The target was the ribosomal processing cysteine protease Prp from Proteinivoraceae.

Target sequence (residues cited without a prefix): MVKVSFKKEKENYVGYEIVGHSGYSQHGEDIVCAAISALAQTTLLGIKKLVTEDLTYDVRSGYLKVTYPKKLTEKQRADVNLLTEAMFLGLREIEKQYEKYLKVSIVSI

Starting antibody Fv (heavy chain H: and light chain L:, each numbered sequentially): VH: QVQLQQSGPELVRPGVSVKISCKGSGYIFAYNFMHWVKQSHAESLEWIGVIHPLLESINYNQKFKDKATMTVDISSSTAYLELARLTSEDSAIYYCARNASLGTVIDYWGQGTLVTVSS VL: DIVMTQTPKFLLVSAGDKVTITCKASQSIDDYLTWYQQKPGQSPKLLIYYASNRFAGVPDRFTGSGYGTDFTFTISTVQAEDLAVYFCQQSYGTTWTFGGGTKVEIK

Computed backbone of the complex, before any changes:
Amino acid sequence: MVKVSFKKEKENYVGYEIVGHSGYSQHGEDIVCAAISALAQTTLLGIKKLVTEDLTYDVRSGYLKVTYPKKLTEKQRADVNLLTEAMFLGLREIEKQYEKYLKVSIVSI
Amino acid sequence: QVQLQQSGPELVRPGVSVKISCKGSGYIFAYNFMHWVKQSHAESLEWIGVIHPLLESINYNQKFKDKATMTVDISSSTAYLELARLTSEDSAIYYCARNASLGTVIDYWGQGTLVTVSS
Amino acid sequence: DIVMTQTPKFLLVSAGDKVTITCKASQSIDDYLTWYQQKPGQSPKLLIYYASNRFAGVPDRFTGSGYGTDFTFTISTVQAEDLAVYFCQQSYGTTWTFGGGTKVEIK
């Protein structure tokens, strides 16, 4: 099972973390893992290239953690929230069809 | 159909460098980890390291850190392994191998590249 | 580094026999264990991932089990085409390591 947790402070996303493995395989293809990876990596790339380079991330096989800067302008904050919300909505749709392989949660701090 | 096509055999003298290639097709190259593995003989597999093409994360086995350099070219979907200051100990078959995105499992291997260091 | 101790190193068996191969990790690796088959002149091929899951197209006679430090790979009814070297491999640590391999030969 892949576990994706989004970290929120009040109404603002402050990062996300992805751990574990899906275990899904059909004909040598893990389409669940591929979809999760595409959403997560595209969101990271989109924020890095379009909003701010001042984010940190740790990427290893089976692990991705992204932490957003604490100091963002109002526009940067809105853009980060929009991109992160889009990722969350996409992952939640995948979870509905593949609940044995993906769990999505929001953790408030 | 994931395919990893490696460059051909290398016969080289001691002290030179060699650079071997691995072209990935049938998957999104930029989003998937690429590993390199050394096989010195039938019962000896050693993990050299892993590179993430898009996110530019590189991890080496410490044993190979001064020997091997991994690079990628996303535009050609090609990974490279460069081996420096070759000795007879470097004679082996070298494999590229990918793991599925976010997984920790190597699922597809290249055909291997034989490197022979002659004295 | 996490040391993978694979036993036995060599098996000579008859077609139809049961093959059992074990791998012992020097520390817990949870279920981050993979089994590969390498036939003569070929690259390794994935058989079992996360200790017990068969890869697509892998026949039912191949099974794996274990968690933590002790892992077992079994061929229930060995066939002539199963002549190969079998490897375990851990992906828990930052440095990935292989077992020493088990050569399986058929009489």

All structures and binding effects were predicted computationally, and none was measured experimentally.

In the first step, H:L55F/H:S101P raised predicted affinity sharply and became the parent sequence. In CDR-H2, phenylalanine kept the leucine's contacts with target residues L44, Y57 and V59 and also reached Q41. In CDR-H3, serine had only grazed C33 and S37, whereas proline rested against C33 and A34. Nearby, H:L102 gained C33 but lost I18 and a backbone hydrogen bond to G62. Fuller packing on two largely nonpolar patches may have driven the gain, although neither substitution was tested alone.

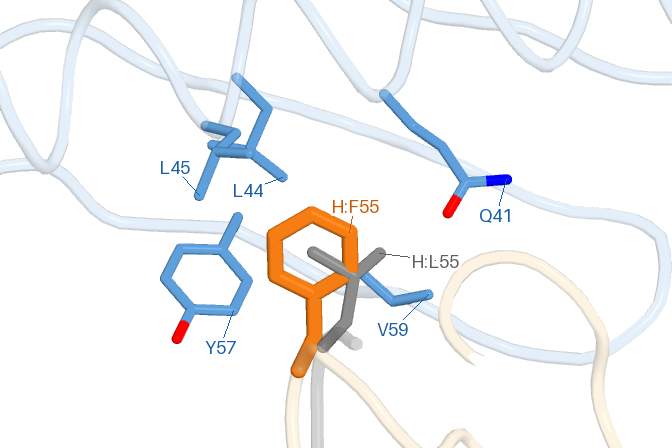
H:L55F beside Q41, L44, L45, Y57 and V59, with the old side chain gray, the new one orange and target residues blue. The close-ups each come from a single predicted structure, whose polar contacts are dashed; the text goes by what most predictions agree on, which may be fewer bonds.

L:Y50L left predicted affinity about the same and was not adopted. Leucine lay against H21 as tyrosine had, suggesting that this CDR-L2 contact did not require an aromatic ring. Elsewhere, L:Y49 lost its hydrogen bond to the G23 backbone, and H:D107 approached the similarly charged D30.

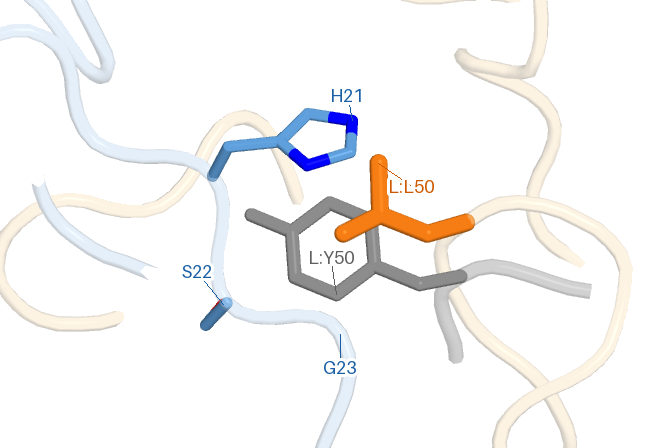
L:Y50L with target residues H21, S22 and G23.

The framework substitution L:Y49H was expected to have little effect on affinity, and the parent sequence was retained. The shorter histidine gave up the hydrogen bond to G23 and only brushed S25, so that bond appeared to contribute little.

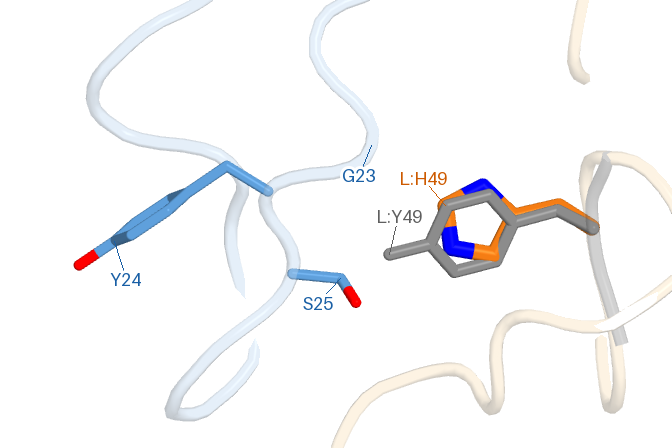
L:Y49H with target residues G23, Y24 and S25.

Predicted affinity fell with H:L102R, which was discarded. This CDR-H3 leucine had nestled among V2, C33, I36 and S37. Arginine kept only C33 of these and formed hydrogen bonds to the backbones of I18, G20 and G62. The new bonds probably failed to repay the cost of drawing a charge out of water into a largely hydrophobic pocket.

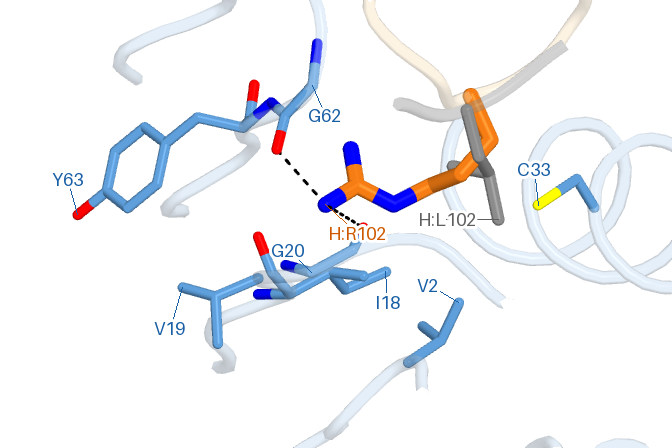
H:L102R among target residues V2, I18, G20, C33 and G62.

H:P101Y was also expected to reduce affinity and was not kept. Tyrosine preserved the contacts with C33 and A34 and added S37, but the adjacent H:L102 lost C33 and I36 even as it regained its bond to G62. H:S57 also lost its hydrogen bond to the V59 backbone. The larger ring, or the loss of proline's backbone constraint, may have unseated the loop.

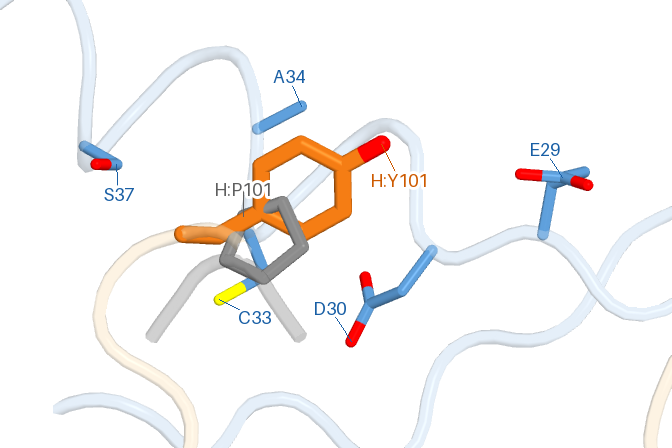
H:P101Y near target residues C33, A34 and S37.

With H:F33T/H:P101E/L:A56R, predicted affinity fell steeply, and the parent sequence stood. In CDR-H1, threonine replaced the aromatic packing against V59, R60 and S61 with a hydrogen bond to S61. Glutamate touched S37 instead of C33 and A34, while arginine in CDR-L2 traded contacts with H27 and G28 for a salt bridge to E29. The polar interactions apparently did not offset the lost packing, though the individual effects were not separable.

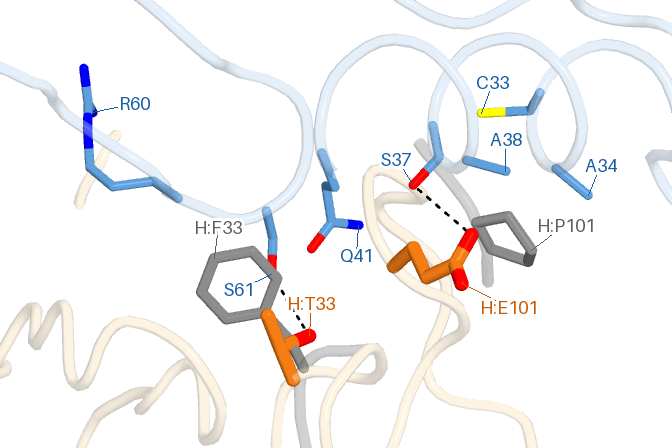
H:P101E and H:F33T with target residues C33, A34, S37, R60 and S61.

H:P101Y/H:L102M/L:Y32S lowered predicted affinity and was rejected. Here tyrosine made no stable target contact, and methionine retained only S37 from the leucine's pocket. In CDR-L1, serine lost the former tyrosine's contact with H21, and L:D31 no longer hydrogen-bonded to that histidine. Weakening at either site could have contributed.

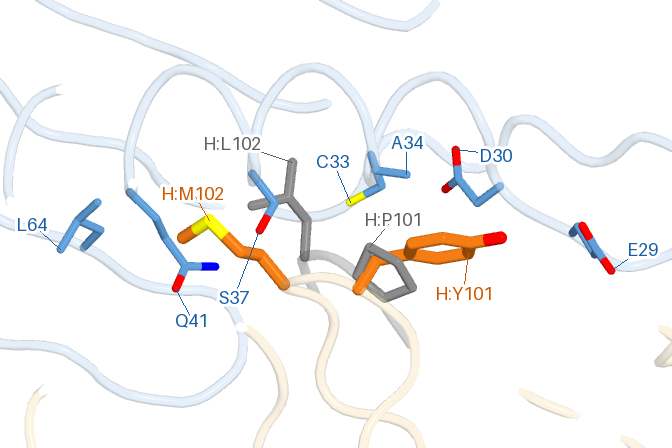
H:L102M and H:P101Y near target residues C33, A34, S37 and L64.

H:Y31G/H:N99F/H:L102P was expected to reduce affinity greatly and was set aside. In the parent sequence, H:Y31 had engaged A38, Q41 and T42, H:N99 had hydrogen-bonded to S61, and H:L102 had occupied its pocket. The variant could not be placed reliably on the target, so there were no new contacts to interpret.

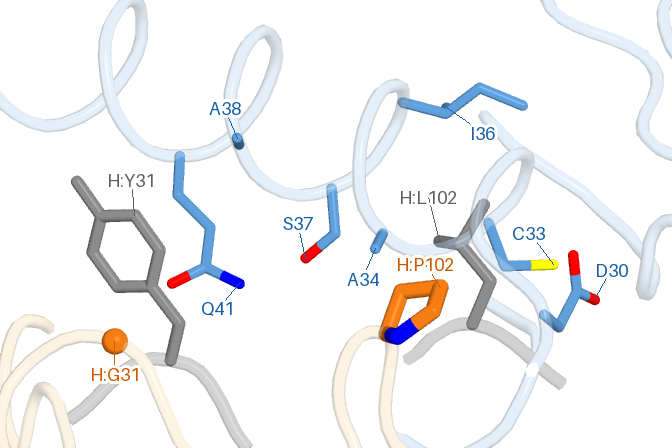
H:L102P and H:Y31G with target residues C33, I36, S37, A38 and Q41.

A large fall in predicted affinity followed H:L54F/H:F55Y/H:P101D, which was not carried forward. H:F54 extended from L45 to K48 and K49, H:Y55 hydrogen-bonded to the Q41 backbone, and H:D101 exchanged C33 for S37. Meanwhile, H:Y31 lost its packing against A38 and Q41 and its bond to T42. Extra bulk in CDR-H2 may have displaced CDR-H1, and a carboxylate near A34 may have been poorly accommodated.

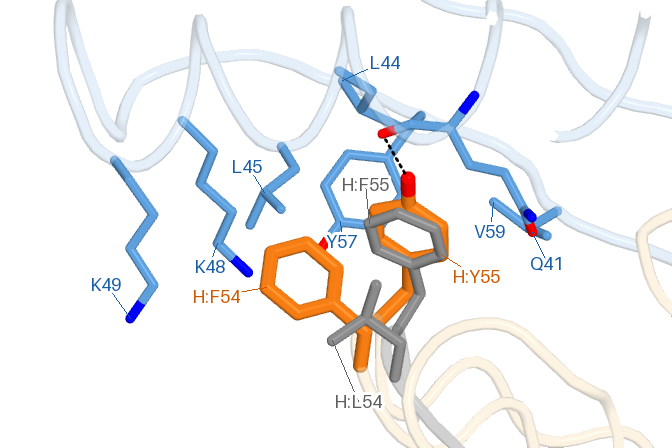
H:F55Y and H:L54F beside target residues Q41, L44, L45, K48 and K49.

Predicted affinity declined with H:L102F/L:Y32P/L:Y50E, leaving the parent sequence in place. Phenylalanine kept I36 and S37 and swapped V2 and C33 for I18 and L64. Glutamate hydrogen-bonded to H21, but both tyrosine contacts with that histidine disappeared, as did the bond from L:D31. Because the pocket remained occupied, the losses around H21 offered a plausible, unconfirmed explanation.

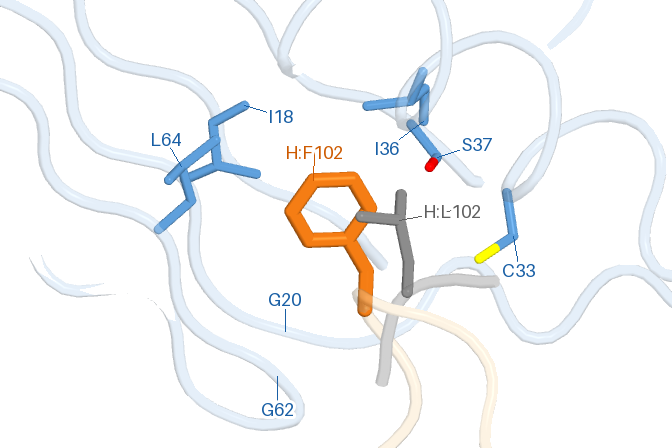
H:L102F among target residues I18, I36, S37 and L64.

L:A56G made no appreciable difference to predicted affinity and was not retained. Alanine had lain against H27 and G28, whereas glycine only skimmed S25 and G28. The methyl group therefore seemed dispensable.

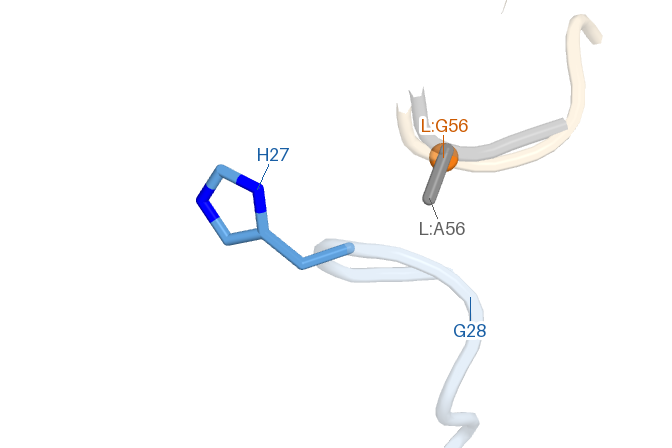
L:A56G next to target residues H27 and G28.

H:Y31F/H:F33L/L:Y50L was expected to enhance affinity and became the parent sequence. H:F31 lacked the hydrogen bond to T42 but preserved the packing against A38 and Q41 and the backbone bond to Q41. H:L33 held R60 and S61 but released V59, and L:L50 stayed against H21. H:S57 also lost V59, and H:P101 lost A34. All three new side chains were nonpolar, which might have made them easier to bury, but the contacts themselves did not explain the gain.

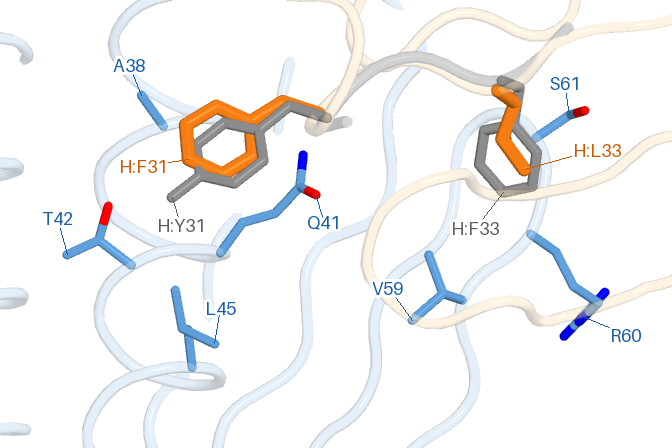
H:Y31F and H:F33L with target residues A38, Q41, T42, V59, R60 and S61.

Predicted affinity dropped markedly with H:F55Y/H:N99Q, and the pair was discarded. Tyrosine again bonded to the Q41 backbone, keeping L44 and L45 but losing Y57. In CDR-H3, the longer glutamine lost asparagine's hydrogen bond and packing with S61 and scarcely reached G62. H:L33 lost S61 as well. Disruption around S61, a hydroxyl on the hydrophobic patch, or both could have been responsible.

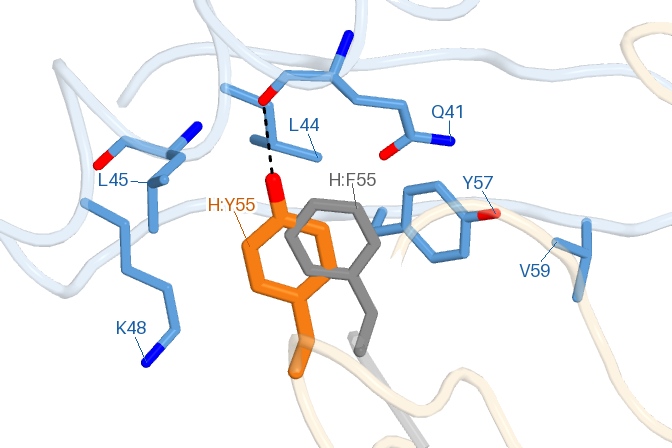
H:F55Y beside target residues Q41, L44, L45 and Y57.

After L:G93S, predicted affinity was essentially unchanged, and the parent sequence was kept. Neither residue at this CDR-L3 position made a lasting target contact. L:Y32 lost its contact with H21 without evident cost.

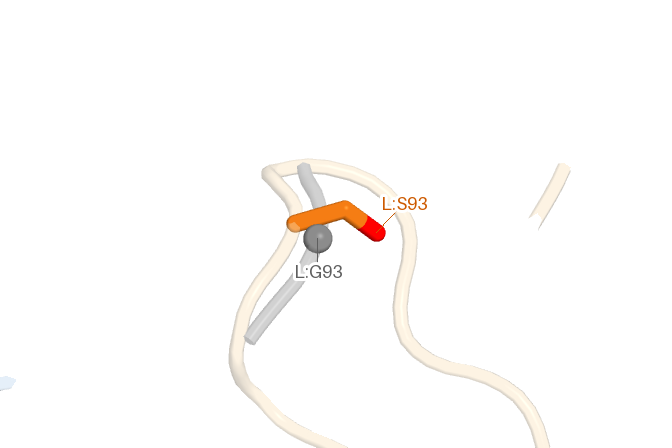
L:G93S, with no target residue near enough to be drawn.

When L:Y49H was tried on the current parent sequence, predicted affinity rose, and the substitution was adopted. Tyrosine had contacted G23 and Y24 and hydrogen-bonded to the Y24 backbone, while histidine kept only the packing against Y24. However, H:V105 gained Y24, H:P101 regained A34 and H:T104 regained S61, although H:L102 lost C33. The smaller ring may have let CDR-H3 settle more closely. Since the same substitution had been neutral earlier, its benefit appeared to depend on the intervening substitutions.

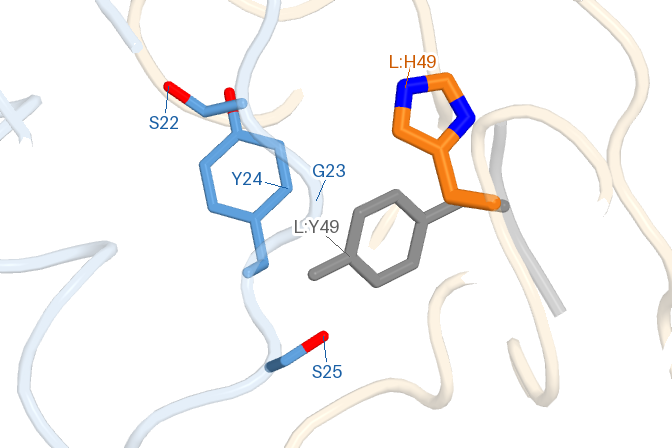
L:Y49H with target residues S22, G23, Y24 and S25.

H:F55V/H:V105A was expected to reduce affinity substantially and was rejected. H:V55 still touched L44 and Y57 but no longer reached Q41 or L45. H:A105 lost Y24, and the backbone hydrogen bonds from H:P101 and H:G103 to Y24 also disappeared. The smaller side chains probably left both sites underpacked, though their shares of the loss were unresolved.

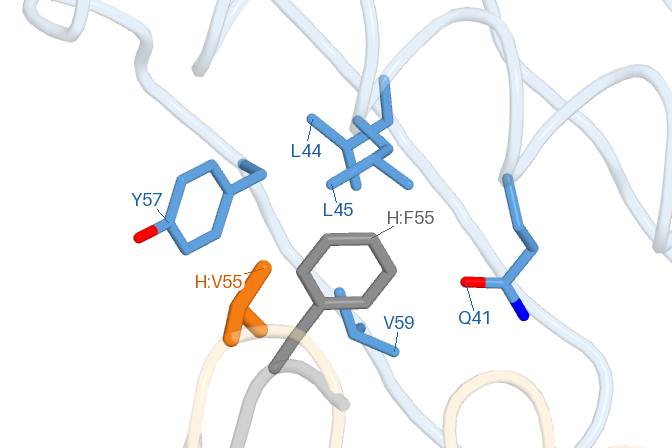
H:F55V beside target residues Q41, L44, L45, Y57 and V59.

The best design carried H:Y31F/H:F33L/H:L55F/H:S101P/L:Y49H/L:Y50L. Its predicted affinity was far above that of the starting Fv, and its interface was modelled with confidence.

Final sequence: VH: QVQLQQSGPELVRPGVSVKISCKGSGYIFAFNLMHWVKQSHAESLEWIGVIHPLFESINYNQKFKDKATMTVDISSSTAYLELARLTSEDSAIYYCARNAPLGTVIDYWGQGTLVTVSS VL: DIVMTQTPKFLLVSAGDKVTITCKASQSIDDYLTWYQQKPGQSPKLLIHLASNRFAGVPDRFTGSGYGTDFTFTISTVQAEDLAVYFCQQSYGTTWTFGGGTKVEIK

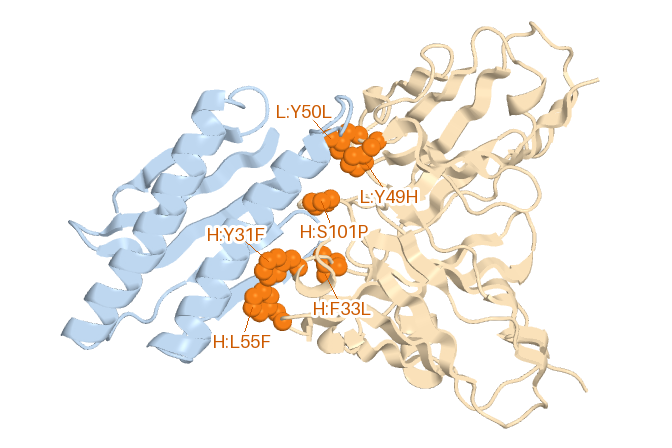
The final complex, with the target pale blue, the binder pale orange and side chains that differ from the start shown as orange spheres.

Overall, the predictions favored closely fitted nonpolar side chains, mainly on the heavy chain. These were phenylalanine at H:55 against Q41, L44, L45 and Y57, proline at H:101 against C33 and A34, and leucine at H:102 among V2, I18, I36 and S37. The preferred combination also placed phenylalanine at H:31 on A38 and Q41, and leucine at H:33 on R60 and S61, with asparagine at H:99 hydrogen-bonding to S61. Histidine at L:49 and valine at H:105 met Y24, while L:D31, L:Y32 and L:L50 supplied a hydrogen bond and packing at H21.

The predictions most directly disfavored arginine at H:102 and tyrosine at H:101. Combined substitutions gave less specific evidence against acidic residues at H:101, tyrosine or valine at H:55, larger residues at H:99, and removal of the packing around H21 or Y24. New hydrogen bonds or a salt bridge did not raise predicted affinity in the variants that sacrificed established packing to form them.